# Nanobody edits against FlhE

The target is the flagellar protein FlhE from Enterobacterales.

Target sequence: MKRRVMAILALLPLMAQANDGAWSASARGPALSNAGVQASSQPLTASEKINGTMTLVYWRYELNGPAPAGLQARLCSSQRCVPLEGASGATRGLTNVSADEPLRFIFGVEGSGQLKRVLRVLNADVMVNYRGAQ

Starting nanobody, numbered sequentially along the chain: QVQLVESGGGLVQAGGSLRLSCAASGRNIKIFAMGWFRQAPGKERDIVAAIFISLSFIYYADSVKGRFTISRDNAKNTVYLQMNSLKPEDTAVYYCNAIVRRKGKKVAYVSWGQGTQVTVSS

In silico complex, binder last:
């Protein structure tokens, strides 16, 4: 009867893992009328204090139309920014940032002068994975 | 707590296909995201694909775009990973995960399955 032995062995590795968690937040993004300036989303924050560090962060944002040429998007903590390619993705570039540190999206368009169309960031989202403190 | 049960792994020739399943069960929980990670020998566990249920958003790693498709059966809390055009470099243990919140709690936790082996022979 080998099922009892296998079931016992399968449980042991899970008990040793760190407390992994996640939080998510959404915000409306900014609007930009001009190239050569930057605009920030509202801060994206955890709903509770969290003791731990970030691991993998999923992100996305939605624009009111096609991305303009020269669009620059970044996801920033207070300590560092990660450049973003496309309108969605995942990054490990915020690894070891404190798990509940607020994040912000920063947008700009290279160049100067008025944009042909106001750039509106309709929605900006993160889901932050973290490892809990042991 | 949530339990995740993977199935569908196995041995397949390069160019072949496999479909992985992950069934989630538990009481007093809300599932926010489900996804697949993989770990090849000597490597760290890497993201493959994820579904963000409330956002209707799907993420794929660049290495699998166009070949793998993640989908969900809402009625059964089950996600699937259809893996087509498999390559030897897809050989790994594939882990299902879920981002889950207990009712009454504001912070979610991450739960992992036991893993299922996928081996792609040349």
């Amino acid at each position: 009867m080998k099922r009892r032995v296998m079931a016992i062995l399968a449980l042991l590795p899970l008990m040793a893992q760190a407390n992994d968690g996640a939080w998510s937040a959404s915000a409306r993004g900014p609007a930009l009328s001009n190239a050569g300036v930057q605009a920030s989303s509202q801060p994206l924050t955890a709903s509770e204090k969290i003791n731990g560090t970030m691991t993998l962060v999923y992100w996305r944002y939605e624009l009111n139309g096609p991305a303009p040429a020269g669009l620059q998007a970044r996801l920033c903590s207070s300590q560092r920014c990660v450049p973003l390619e496309g309108a969605s993705g995942a990054t490990r570039g915020l690894t070891n940032v404190s798990a509940d540190e607020p994040l912000r999206f920063i947008f700009g368009v290279e160049g100067s002068g008025q944009l042909k169309r106001v750039l509106r960031v309709l929605n900006a989202d993160v889901m932050v994975n973290y490892r809990g403190a042991q | 707590q949530v339990q995740l049960v993977e199935s569908g792994g196995g041995l397949v020739q390069a160019g072949g296909s496999l479909r992985l399943s992950c069934a989630a069960s538990g009481r007093n929980i809300k599932i926010f995201a489900m996804g697949w990670f993989r770990q090849a020998p000597g490597k760290e566990r890497d993201i493959v694909a994820a579904i963000f249920i409330s956002l209707s958003f799907i993420y794929y790693a660049d290495s699998v775009k166009g070949r793998f498709t993640i989908s969900r059966d809402n009625a059964k809390n089950t996600v699937y990973l259809q893996m087509n055009s498999l390559k030897p470099e897809d050989t790994a243990v594939y882990y299902c995960n879920a981002i889950v919140r207990r009712k009454g709690k504001k912070v979610a936790y991450v739960s992992w399955g036991q893993g299922t082996q996928v081996t792609v022979s040349s």

All structures and binding effects here are computed predictions, and none comes from an experiment.

## Y59H

How does histidine compare with tyrosine at the binder's CDR2 position 59?

Prediction: Binding is essentially unchanged. Both rings lie against target G89 and A90, which suggests that a smaller ring can cover this patch. The template, meaning the best design so far and the basis for each variant, remains the starting nanobody.

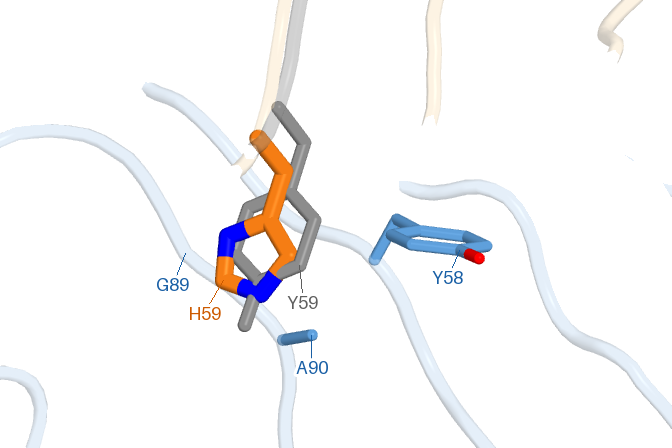
Y59H near target Y58, G89 and A90, with the old side chain gray, the new one orange and target residues blue. Here and below, any dashes link polar atoms that lie close in one sampled model; the discussion ignores those that don't recur across predictions.

## V107D

What happens when V107 in the binder's CDR3 becomes aspartate?

Prediction: The variant is predicted to bind far more weakly. Valine touches target E48 and Y130, whereas the aspartate variant cannot be placed reliably on the target. Replacing a nonpolar contact with a negative charge near E48 is a plausible cause. The template keeps V107.

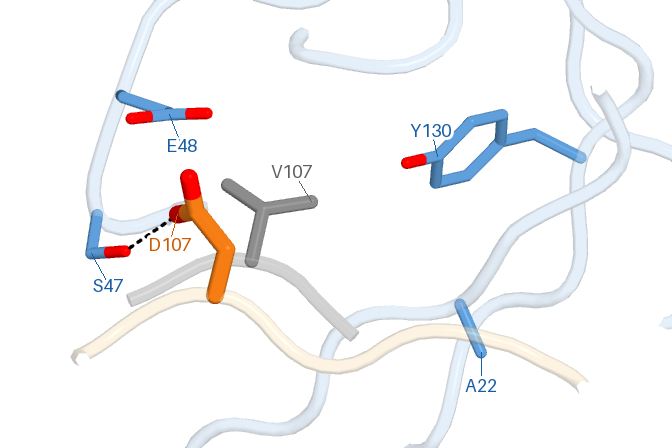
V107D with target A22, S47, E48 and Y130.

## L55I

Does the branching of the side chain matter at CDR2 position 55?

Prediction: Predicted binding stays about level. The binder's leucine touches target D125 and makes a backbone hydrogen bond to target R60. Isoleucine gives up both and rests against R60, while binder D46 gains a salt bridge to target R92. These changes may offset one another, and L55 stays.

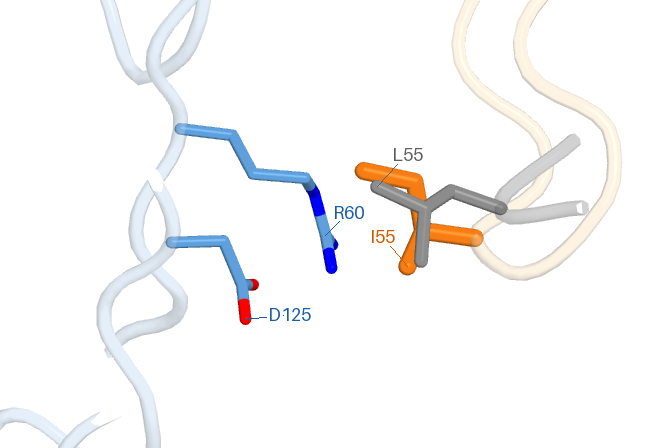
L55I beside target R60 and D125.

## V110D

What does aspartate do at CDR3 position 110?

Prediction: Predicted binding is much weaker. The binder's valine sits against target D20 and G21, and its backbone hydrogen-bonds to that of D20. With aspartate, no dependable binding arrangement emerges. Two neighboring carboxylates would repel, which could disrupt this backbone pairing. The edit is dropped.

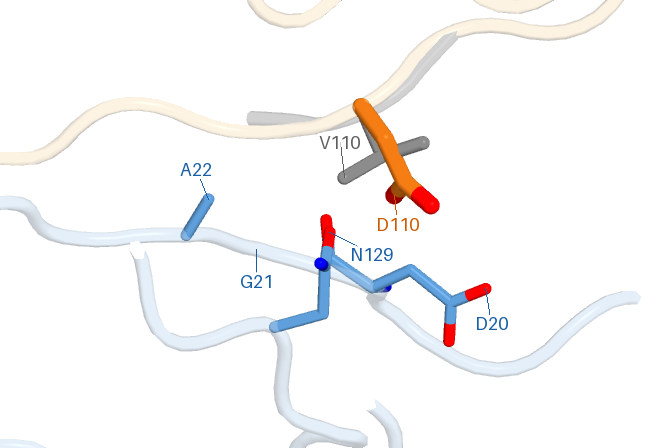
V110D laid onto the earlier design's pose, with target D20, G21, A22 and N129.

## A108M

What follows from lengthening the binder's A108, in CDR3, to methionine?

Prediction: This variant is predicted to bind far more tightly. Alanine contributes a backbone-to-backbone hydrogen bond with target A22. Methionine lacks that bond in this model but lies along target A22 and W23, and binder W112 gains a hydrogen bond to target D20. The long, flexible side chain probably buries surface that alanine cannot reach. A108M enters the template.

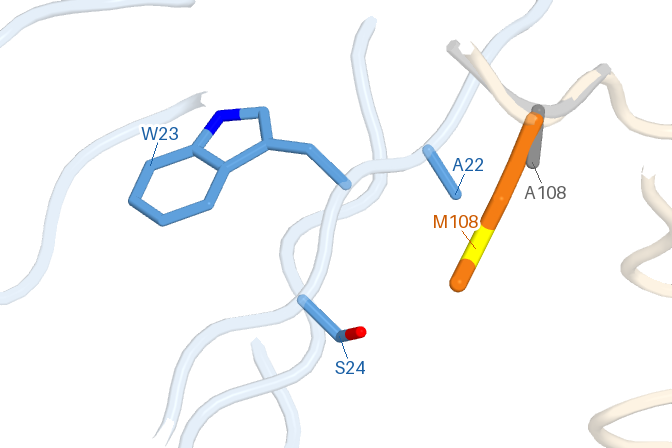
A108M alongside target A22, W23 and S24.

## A50W

How does tryptophan fare in place of alanine at CDR2 position 50?

Prediction: The result is much weaker predicted binding. Alanine touches target Y58, and tryptophan reaches M127 as well. However, the hydrogen bonds from binder L55 to target R60 and from binder W112 to target D20 both disappear. The bulky ring may wedge the partners out of their fit, so A50 is retained.

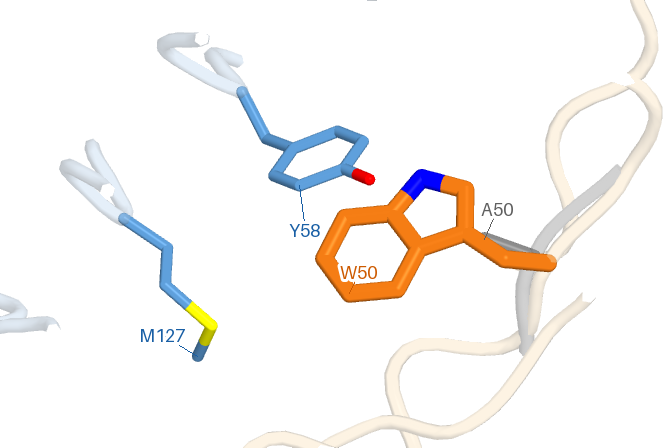
A50W with target Y58 and M127, the old binder laid onto the new pose.

## F57I

What is the effect of exchanging the binder's F57, in CDR2, for isoleucine?

Prediction: Predicted binding falls sharply. Phenylalanine spans target R60 and S88, while isoleucine reaches only S88. A flat aromatic face can lie against an arginine side chain, and a branched aliphatic group is likely a poor substitute. The template keeps F57.

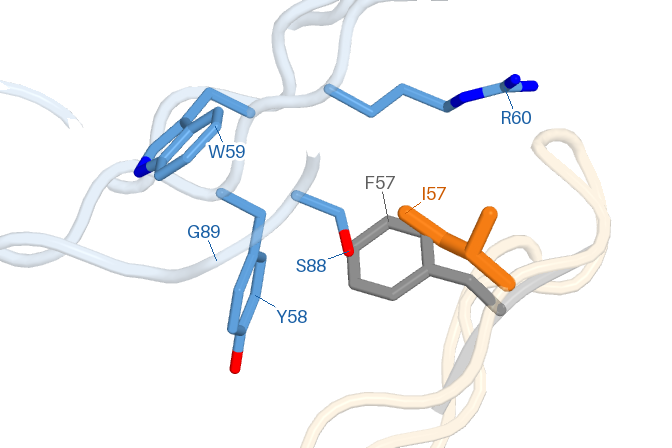
F57I among target Y58, W59, R60, S88 and G89.

## I99Q

How does a polar amide compare with isoleucine at CDR3 position 99?

Prediction: The glutamine variant is predicted to bind much more weakly. It keeps isoleucine's contacts with target A22 and M127 and adds a hydrogen bond to target N129, but binder L55 loses its backbone bond to target R60. The new bond may not repay the cost of taking an amide out of water and setting it against nonpolar residues. I99 stays.

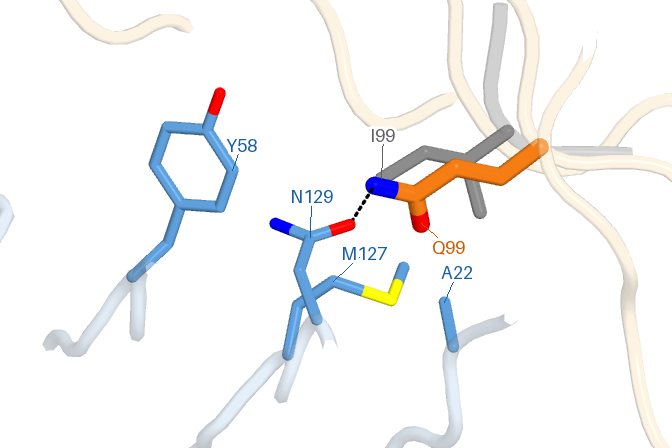
I99Q with target A22, Y58, M127 and N129.

## F57R

What does a positive charge do at binder position 57?

Prediction: Far weaker binding is predicted. The phenylalanine that rests on target R60 and S88 is gone, and the modelled complex becomes too uncertain to assign new contacts. Repulsion from R60 may compound the loss of the ring. The template is unchanged.

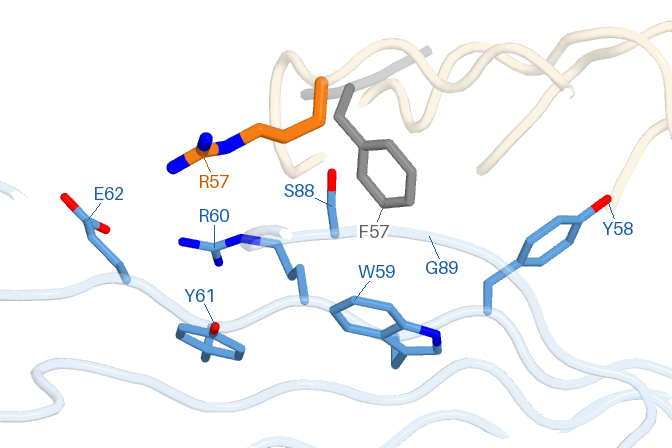
F57R amid target residues including Y58, R60, E62 and S88.

## I99D

And what does a negative charge do at binder position 99?

Prediction: Here predicted binding is far weaker. Isoleucine lies against target A22 and M127, but the aspartate variant has no trustworthy placement. Neither target side chain can compensate a buried charge, consistent with the preference for nonpolar character suggested by I99Q. The edit is discarded.

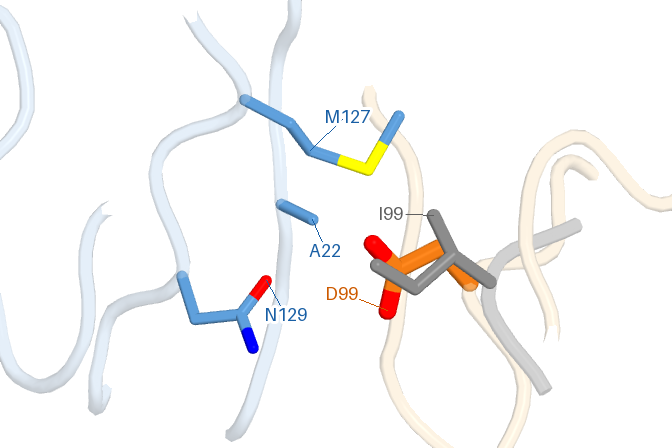
I99D near target A22, M127 and N129.

## K106D

What comes of reversing the charge of K106 in the binder's CDR3?

Prediction: The variant is predicted to bind more weakly. Lysine touches target E48, and aspartate puts a like charge close to that glutamate. Binder M108 gains a contact with target S24, but this apparently does not outweigh the likely repulsion. K106 remains.

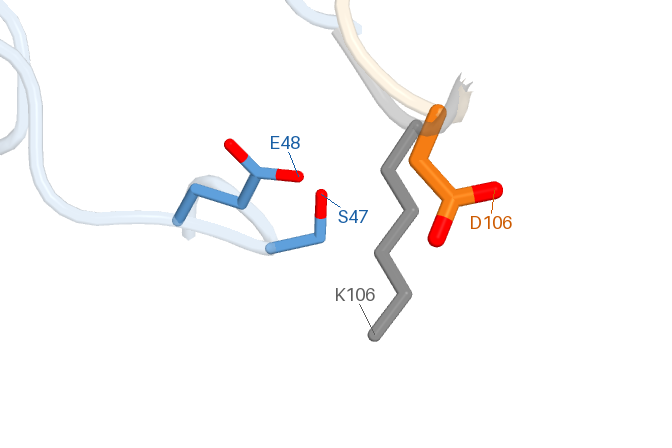
K106D beside target S47 and E48.

## V110I

What difference does one more carbon make at binder position 110?

Prediction: Predicted binding is stronger. Isoleucine preserves valine's backbone hydrogen bond with target D20 and its contacts with D20 and G21, and extends to target N129. Binder M108 also forms the backbone bond with target A22. Unlike aspartate, isoleucine keeps the nonpolar, beta-branched character that suits strand pairing, and it seems to fill the space better. The template becomes A108M+V110I.

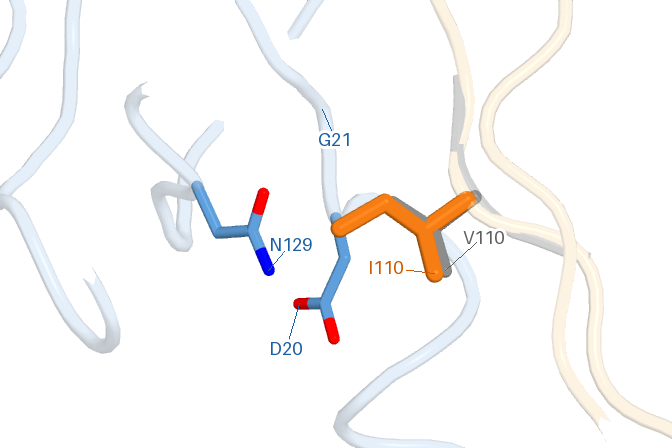
V110I with target D20, G21 and N129, the old binder laid onto the new pose.

## Y59W

How does a double ring compare with tyrosine at binder position 59?

Prediction: Tryptophan makes predicted binding much weaker. It touches target G89 and A90 just as tyrosine does, so the contacts do not explain the drop. Since histidine was tolerated on the earlier template, a size limit is one possibility. Y59 is kept.

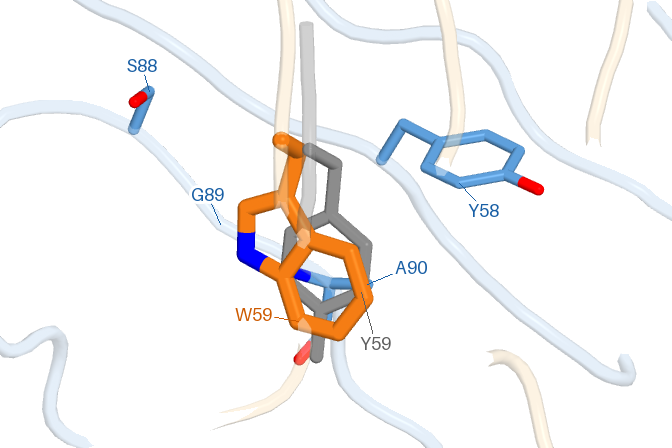
Y59W near target Y58, S88, G89 and A90.

## K103E

What happens when the binder's K103, in CDR3, becomes glutamate?

Prediction: There is no appreciable change in predicted binding. Neither side chain makes a lasting contact with the target. The contrast with K106D suggests that a charge reversal matters mainly when it faces a nearby target charge. The template keeps K103.

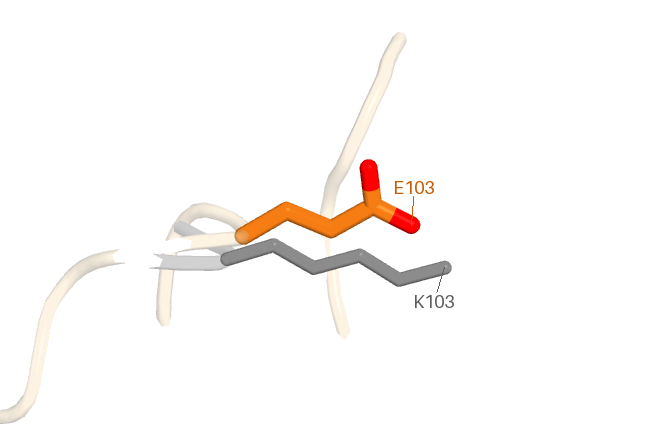
K103E, with no target residue close enough to be drawn.

## I99T

How does threonine, which is also beta-branched, compare with the binder's I99?

Prediction: The threonine variant is predicted to bind more weakly. It keeps the contact with target M127 but loses A22, while binder A33 comes to touch M127. The penalty is milder than for glutamine or aspartate, though the template differs. All three results point to a need for a fully nonpolar side chain, and I99 stays.

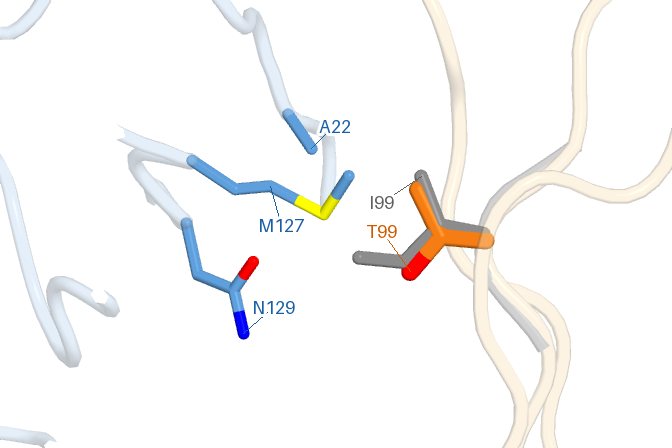
I99T with target A22, M127 and N129.

## F57V

What does valine do in place of the binder's F57?

Prediction: Binding is predicted to be weaker. Valine touches target R60 but not S88, the binder shifts on the target, and binder L55 comes against R60. Like isoleucine, valine seems unable to span the surface that the ring covers, although the contacts leave unclear why it costs less. F57 is retained.

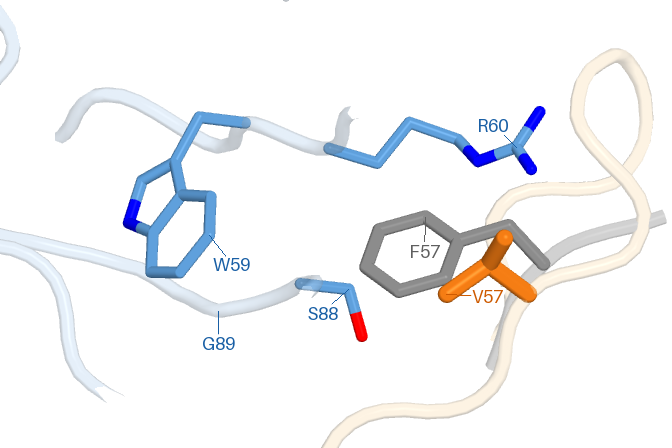
F57V near target W59, R60, S88 and G89.

## F52V

How does the same exchange play out at CDR2 position 52?

Prediction: This variant is predicted to bind more tightly. Phenylalanine touches target Y58 and M127, and valine keeps only Y58. Its neighbors gain, however: binder L55 and F57 now meet Y58, and binder S56 makes a backbone hydrogen bond to target R60. Removing the ring probably lets CDR2 settle closer to the target strand. F52V joins the template.

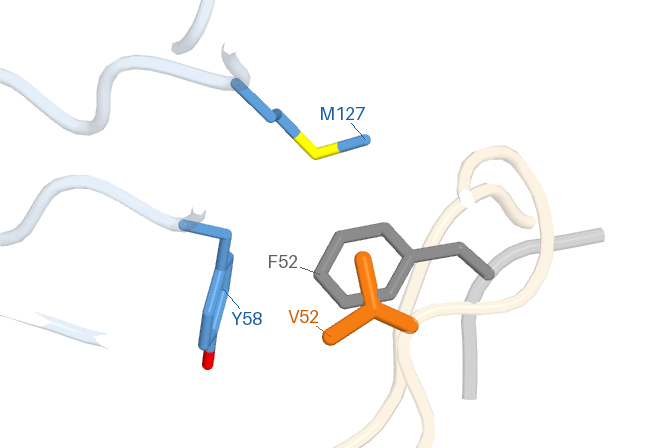
F52V beside target Y58 and M127.

## M108L

How does leucine compare with methionine at binder position 108?

Prediction: The two are predicted to bind about equally. Leucine keeps the backbone hydrogen bond with target A22 and the contacts with A22 and W23, but no longer reaches S24. Elsewhere, binder E44 gains a salt bridge to target R92. Either sizeable nonpolar side chain appears to serve, and the template keeps M108.

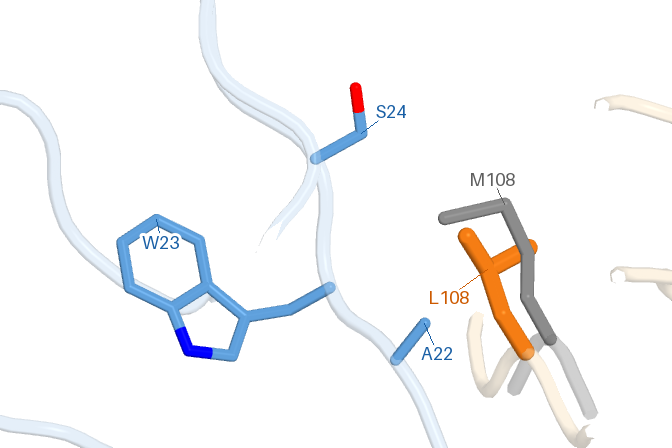
M108L alongside target A22, W23 and S24.

## F52V+A108M+V110I

The best design overall carries F52V+A108M+V110I. It is predicted to bind far more tightly than the starting nanobody, and its interface is modelled with confidence.

Final sequence: QVQLVESGGGLVQAGGSLRLSCAASGRNIKIFAMGWFRQAPGKERDIVAAIVISLSFIYYADSVKGRFTISRDNAKNTVYLQMNSLKPEDTAVYYCNAIVRRKGKKVMYISWGQGTQVTVSS

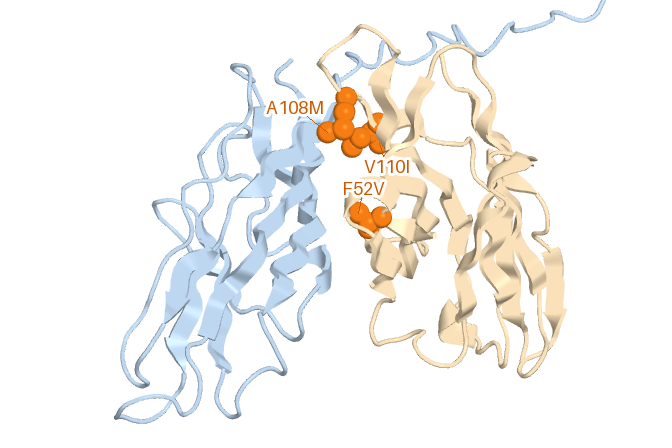
The whole final complex, with the target pale blue, the binder pale orange and the side chains that differ from the start as orange spheres.

## What FlhE wants from a binder

The predictions favor a CDR3 that pairs its backbone with target D20 and A22 and covers the adjoining surface with nonpolar side chains. That means methionine or leucine at binder position 108, against target A22 and W23, and isoleucine at 110, against D20, G21 and N129. Isoleucine is also preferred at 99, where it meets target A22, Y58 and M127.

In CDR2, the predictions favor small side chains at 50 and 52, beside target Y58, with the backbone of 55 and 56 close enough to hydrogen-bond to target R60. Position 57 does best with phenylalanine, spread across target Y58, W59, R60, S88 and G89. Position 59 accepts tyrosine or histidine over G89 and A90. Binder F32 on target M127, F37 and I47 on target L56, and the salt bridge from binder D46 to target R92 complete the modelled interface, though no variant tests these binder positions.

The predictions disfavor aspartate at binder positions 106, 107 and 110, near target E48 or D20, and arginine at 57, near target R60. They also argue against polar residues at 99, tryptophan at 50 or 59, and aliphatic replacements for F57. Each edit is best judged by the fit of the whole interface, since a side chain that touches more of the target can still cost its neighbors their contacts.